Mutations in a nanobody against an Acetobacteraceae DUF2442 protein

The starting design was a nanobody (VHH) of 118 residues with no reliably predicted position on its target, a DUF2442 domain-containing protein from Acetobacteraceae. Nothing here was measured: all structures were computed, and the effect of each mutation was inferred from the modelled interface.

Target sequence: MIEEQRITGAHMAPGYRLHLTFADGAQGVVDLAPLVARGKVYRAIEAAPGAFRLVFDGTAIEWPDGAGDVVDFCADALRMQMVPARAAAE

Starting nanobody: QVKLEESGGGLVQAGGSLRLSCAASGSLSVLKDVGWFRQAPGKEREFVADINNRSSTTYYADSVKGRFTIYRDNYKNTVYLQMNSLKPEDTAVYYCNAIPRGSLPDYWGQGTQVTVSS

The two are predicted to dock like this:
Amino acid sequence: MIEEQRITGAHMAPGYRLHLTFADGAQGVVDLAPLVARGKVYRAIEAAPGAFRLVFDGTAIEWPDGAGDVVDFCADALRMQMVPARAAAE
Amino acid sequence: QVKLEESGGGLVQAGGSLRLSCAASGSLSVLKDVGWFRQAPGKEREFVADINNRSSTTYYADSVKGRFTIYRDNYKNTVYLQMNSLKPEDTAVYYCNAIPRGSLPDYWGQGTQVTVSS
């Protein structure tokens, strides 16, 4: 399959819950807490959870890591991992 | 898909050394970080060390700092963990872990046993 996914909106909620809106209108949540708990490169997200950028017209999201690299996720991967808003309804 | 193969584990007396290897089936360049976790029986898996494949920045758990050194050989697509001054509490199965660039989830090796006798 796969259509190229584009993120059009993102915000970080408490507990490293990344809320996403995609260009096709889909919405959902990715729980980044397990990755942050590993430490390592994911400390960049812990240090500044909201300091991400959408890059490449929303096909990726990245955090600067303070060492000349980034922690990034492609939109396709996030779409596969997210819990859709219907299933994640608050 | 990248496969990770660990080697170099074994039995060693306290104070001794071992070097673990994690050989990747493809180029390390498609991976952001490669590193090691360990798990003793009845305990949760814990972080040991990793290295960023672009910057070569290394990170270590406090329990191994000064005793363990992680490094890579890009020609061999292999990451090594040099373990010196081993202690009985270092006894565990050591797992190689790789974080792909831009993707989820990460990759894990099958594990290699390290046993440190007193």

Residues are numbered sequentially along each chain, without an antibody numbering scheme. Each variant was made from, and compared with, the best design up to that point, called the parent.

The first variant changed the nanobody's aspartate 50 to tyrosine in CDR2. With the starting pose uncertain, Asp50 had no assignable partner. The variant was predicted to bind more weakly and was dropped. It too lacked a dependable pose, so contacts offered no explanation.

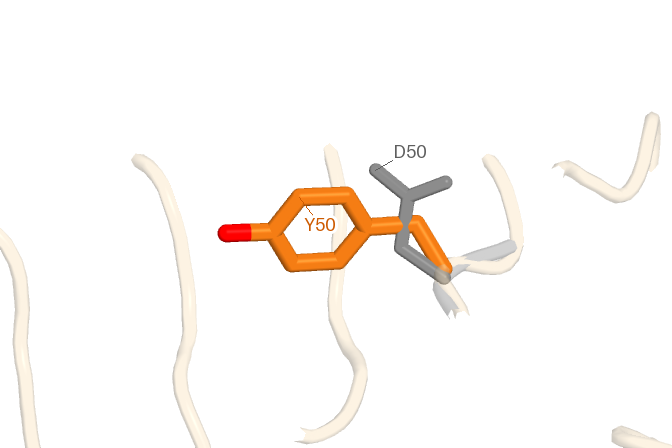
Aspartate 50 to tyrosine, with the parent laid onto the variant's pose, the old side chain gray and the new one orange; target residues, blue in other close-ups, are too distant to appear. In every panel, a dashed line is a polar contact in that particular model; only those that persist from model to model count as bonds in the text.

In CDR3, leucine 104 was changed to arginine, putting a charge in place of a hydrophobic side chain whose contacts were likewise unknown. Predicted binding weakened, and leucine stayed. The nanobody still could not be placed reliably, leaving the cause open.

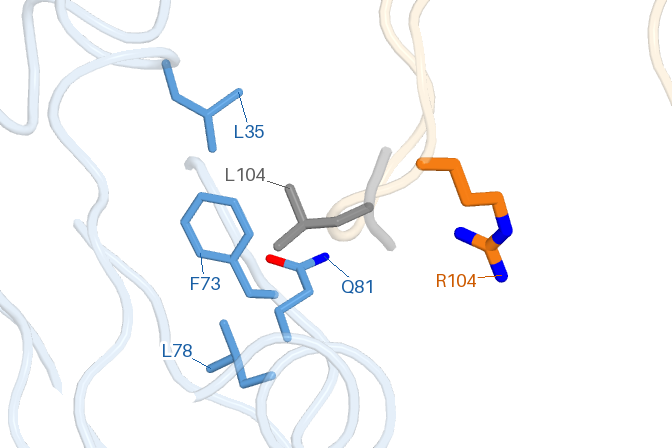
Leucine 104 to arginine, with target Leu35, Phe73, Leu78 and Gln81.

The neighbouring proline 105, also without defined contacts, was changed to methionine. This variant was predicted to bind more tightly and became the parent. The nanobody now had a defined pose, although Met105 made no consistent contact with the target. The benefit was probably indirect: proline restricts the backbone, and removing it may have let CDR3 take a shape that fitted.

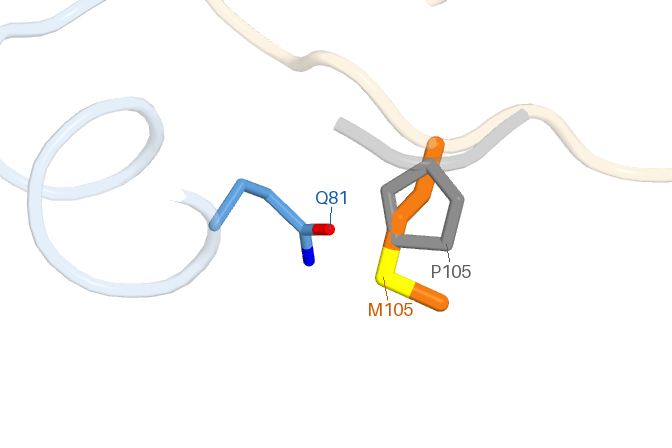
Proline 105 to methionine, with target Gln81.

Glycine 102 to histidine was paired with aspartate 106 to glutamate. The backbone of Gly102 had hydrogen-bonded to target Asp72 and to the backbone of Cys74, while Asp106 formed a salt bridge with target Arg38. The pair was predicted to bind more weakly and was discarded. The pose became uncertain again. Histidine may have crowded the close approach of the backbones, though the longer acid could also have contributed.

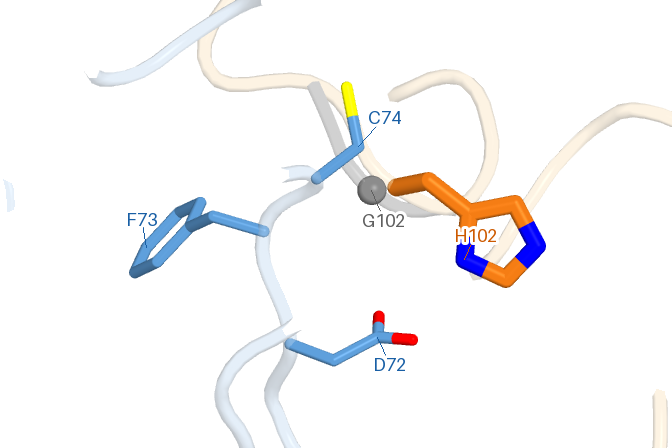
Glycine 102 to histidine, with target Asp72, Phe73 and Cys74.

Another variant combined tyrosine 59 to lysine in CDR2 with isoleucine 99 to proline in CDR3. Tyr59 had rested against target Lys40, and Ile99 against target Tyr42. Predicted binding was much weaker, so neither was kept. No clear pose remained. Proline may have distorted the base of CDR3, and lysine may have been repelled by target Lys40, but the effects could not be separated.

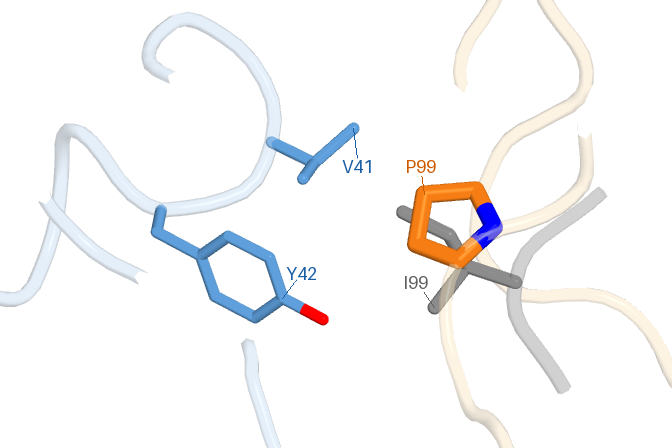
Isoleucine 99 to proline, with the variant laid onto the parent's pose beside target Val41 and Tyr42.

Tyrosine 59 to arginine came with serine 103 to tyrosine. In the parent, Tyr59 lay against target Lys40, and Ser103 only grazed target Tyr42, Asp72, Phe73 and Ala77. The variant was predicted to bind more weakly and was set aside. Its placement was unreliable, perhaps because of another positive charge near Lys40, or because the ring at 103 fitted poorly.

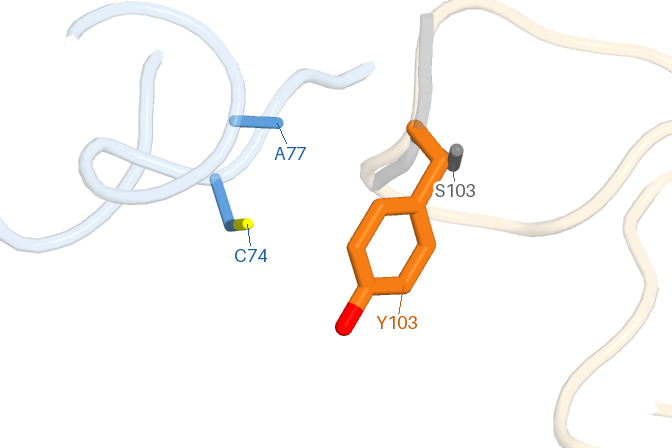
Serine 103 to tyrosine, with target Cys74 and Ala77.

Aspartate 33 to valine in CDR1 was tried with isoleucine 99 to valine. Asp33 had leaned on target Val41, and Ile99 on target Tyr42. Together the mutations gave tighter predicted binding, and both were carried forward. Each new valine lay against target Val41. Replacing a carboxylate beside that hydrophobic side chain plausibly lowered the cost of shedding water, although neither mutation was tested alone.

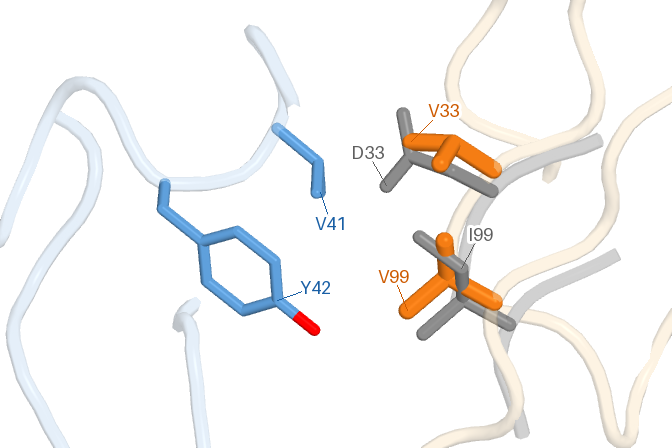
Isoleucine 99 to valine and aspartate 33 to valine, with target Val41 and Tyr42.

Within CDR2, threonine 57 was changed to isoleucine and tyrosine 59 to histidine. Thr57 had brushed target Ala67, and Tyr59 in this parent rested on target Arg43. The variant was predicted to bind more weakly, and the parent stood. Ile57 sat more closely against Ala67, but His59 hardly reached Arg43. The packing lost with the smaller ring may have outweighed that gained by isoleucine.

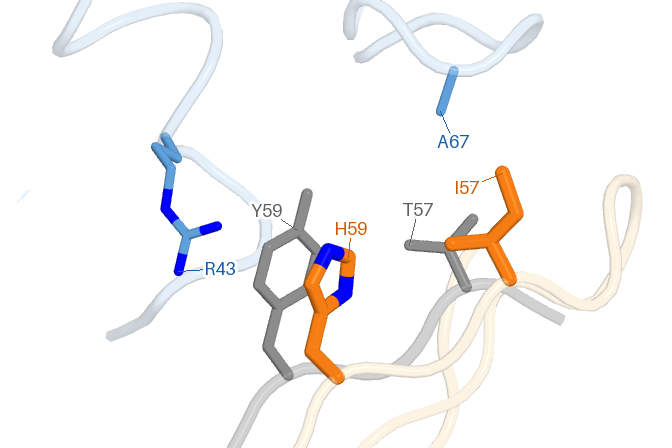
Tyrosine 59 to histidine and threonine 57 to isoleucine, with target Arg43 and Ala67.

Serine 103 to arginine replaced a residue in only light contact with target Tyr42, Asp72 and Phe73. The nanobody was predicted to bind more tightly, and the mutation was retained. Arg103 formed a salt bridge with target Asp76 and lay against Ala77. Its length and positive charge probably let it use an acidic partner beyond the reach of serine.

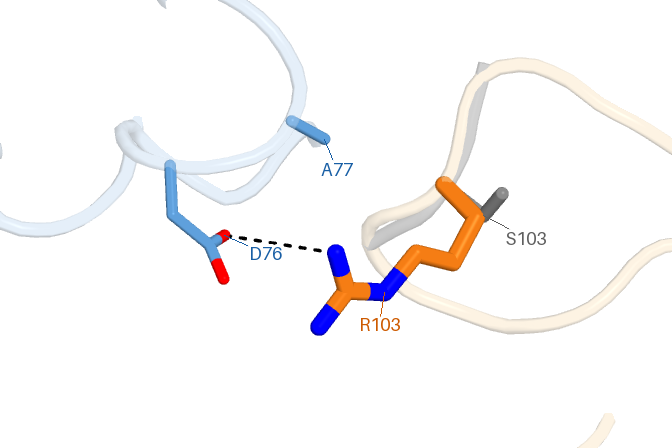
Serine 103 to arginine, with target Asp76 and Ala77.

Aspartate 106, which by now had no persistent target contact, was changed to glutamine. Predicted binding was about the same, so the parent kept aspartate. Gln106 just reached target Tyr42. Apparently the negative charge mattered little in this parent, and a glancing contact added little.

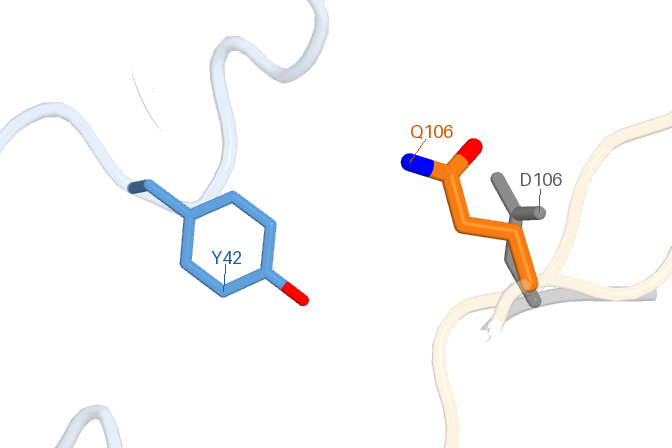
Aspartate 106 to glutamine, with target Tyr42.

Serine 55 to glutamate in CDR2 was combined with glycine 102 to valine. Ser55 had skimmed target Ala67, while Gly102 made backbone-to-backbone hydrogen bonds with target Asp72 and Cys74. This variant was predicted to bind far more weakly and was dropped. It had no settled pose. Branched valine may have obstructed the pairing with the target strand, and glutamate brought a negative charge toward an already acidic target loop.

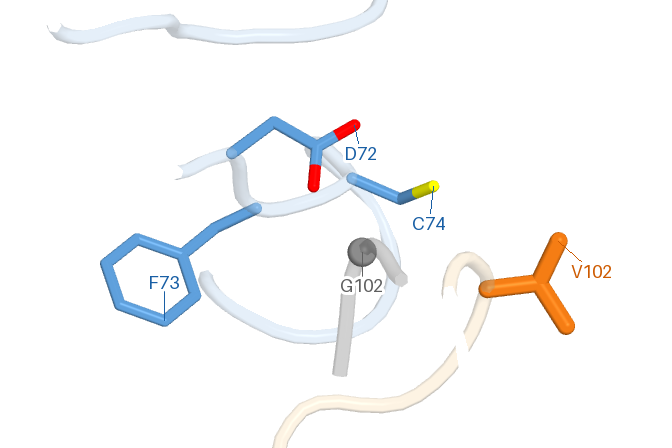
Glycine 102 to valine, with the variant laid onto the parent's pose beside target Asp72, Phe73 and Cys74.

Glycine 102 to lysine was then paired with leucine 104 to valine. Gly102 had bonded to the same strand, and Leu104 had nestled in a largely hydrophobic patch of target Leu35, Phe73, Ala77, Leu78 and Gln81. Predicted binding fell sharply, and both mutations were discarded. The pose was again uncertain. Valine may have been too short to fill the patch and lysine too bulky beside the strand, but their shares were unknown.

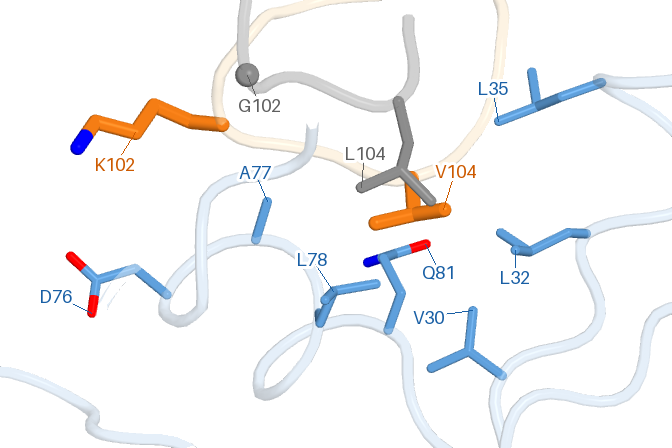
Leucine 104 to valine and glycine 102 to lysine, with target residues including Leu35, Asp76, Ala77, Leu78 and Gln81.

Glycine 102 to arginine altered the strand-pairing residue on its own. The variant was predicted to bind more weakly, so glycine remained. Yet Arg102 preserved the backbone hydrogen bonds with target Asp72 and Cys74, added a salt bridge to Asp72 and rested against Cys74. These contacts did not explain the loss. One possibility, consistent with every substitution tried here, was that the loop needed a backbone shape most easily adopted by glycine.

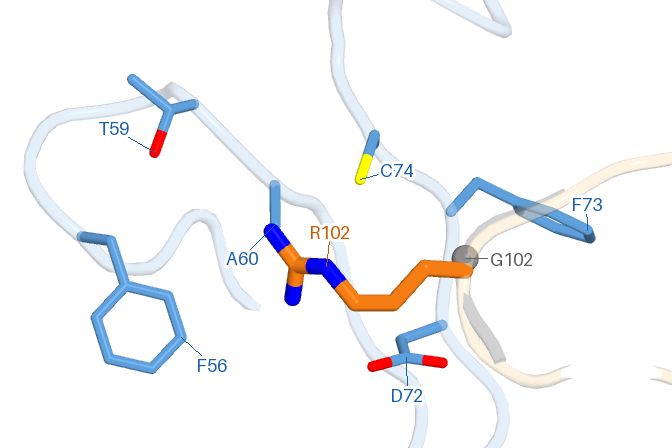
Glycine 102 to arginine, with target Phe56, Thr59, Ala60, Asp72, Phe73 and Cys74.

Tyrosine 59 to glutamate came with aspartate 106 to tryptophan. Neither old residue touched the target consistently in this parent. Tighter binding was predicted, and the variant became the new parent. Glu59 made a salt bridge with target Arg43, while Trp106 settled against target Leu35, Arg38 and Tyr42 and hydrogen-bonded to Tyr42. Elsewhere, packing was lost between nanobody Lys32 and target Val70, and between nanobody Phe47 and target Lys40. The charge pair and the broad indole ring presumably more than made up for this, though either might have supplied most of the gain.

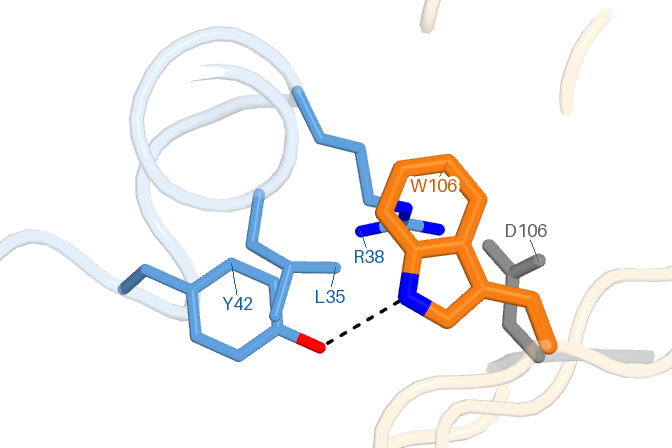
Aspartate 106 to tryptophan, with target Leu35, Arg38 and Tyr42.

Leucine 104 to isoleucine reshaped the side chain lying among target Leu35, Phe73, Ala77, Leu78 and Gln81. The result was weaker predicted binding, and leucine was kept. Ile104 touched the same residues, so the difference was not one of partners. Branching next to the backbone, a feature shared with the valine tried earlier, may have suited the patch or the loop less well.

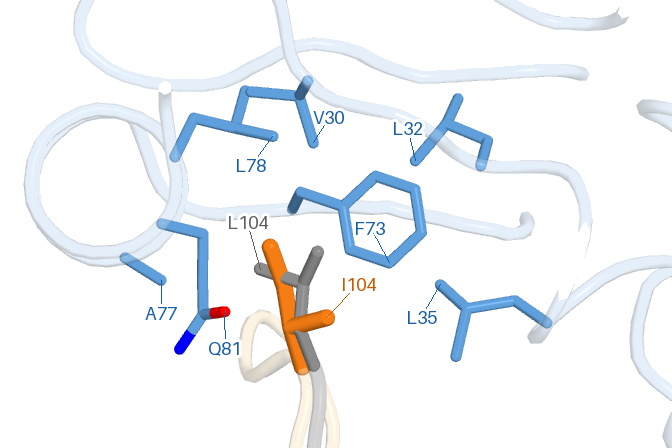
Leucine 104 to isoleucine, with target Val30, Leu32, Leu35, Phe73, Ala77, Leu78 and Gln81.

Proline 100 to leucine and methionine 105 to valine changed CDR3 residues that had no lasting contact with the target. The variant was predicted to bind much more weakly and was not kept. Neither new side chain engaged the target steadily, but Gly102 lost its backbone-to-backbone hydrogen bond with target Asp72, and Trp106 lost its hydrogen bond to target Tyr42. One or both mutations probably altered the loop shape that held those neighbours in place.

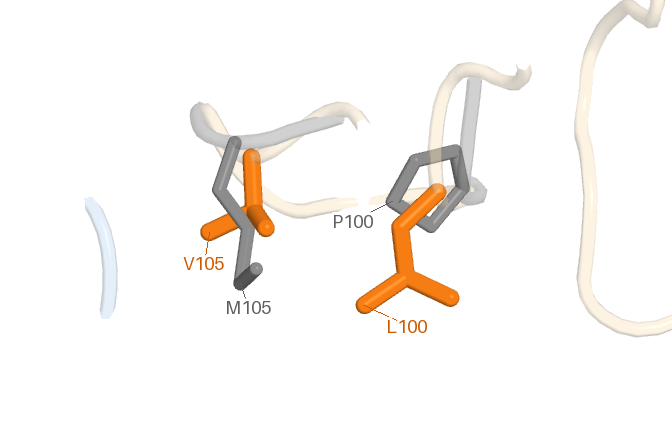
Proline 100 to leucine and methionine 105 to valine, with no target residue near enough to be drawn.

The best design therefore carried Val33, Glu59, Val99, Arg103, Met105 and Trp106. It was predicted to bind far more tightly than the starting nanobody, although its interface was modelled with only moderate confidence.

Final nanobody: QVKLEESGGGLVQAGGSLRLSCAASGSLSVLKVVGWFRQAPGKEREFVADINNRSSTTEYADSVKGRFTIYRDNYKNTVYLQMNSLKPEDTAVYYCNAVPRGRLMWYWGQGTQVTVSS

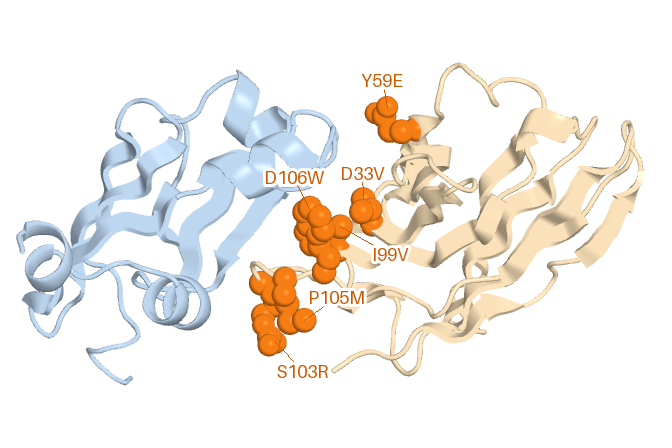
The whole final complex, with the target pale blue, the nanobody pale orange and the side chains that differ from the start as orange spheres.

Against this target, the predictions favored a CDR3 with glycine at 102 to pair with the target backbone at Asp72 and Cys74, leucine at 104 to fill the patch around target Phe73, and tryptophan at 106 to cover target Leu35, Arg38 and Tyr42. That tryptophan was favored jointly with an acid at 59 facing target Arg43, just as a small hydrophobic residue at 33, on target Val41, was favored jointly with Val99. Arginine at 103 also helped, although its salt bridge to target Asp76 was not among the final model's main contacts.

The target's acidic loop was met by basic and polar nanobody residues that were never varied. Lys32 formed salt bridges with target Asp65 and Asp69, while Arg54 and Arg101 paired with Asp69 and Asn52 hydrogen-bonded to it. The predictions argued against replacing Gly102, even to gain contacts, and against branching near the backbone at 104. Less firmly, since these came only in pairs, they disfavored a positive charge at 59, proline at 99, and replacing Pro100 and Met105, which appeared to support the interface through the shape of the loop.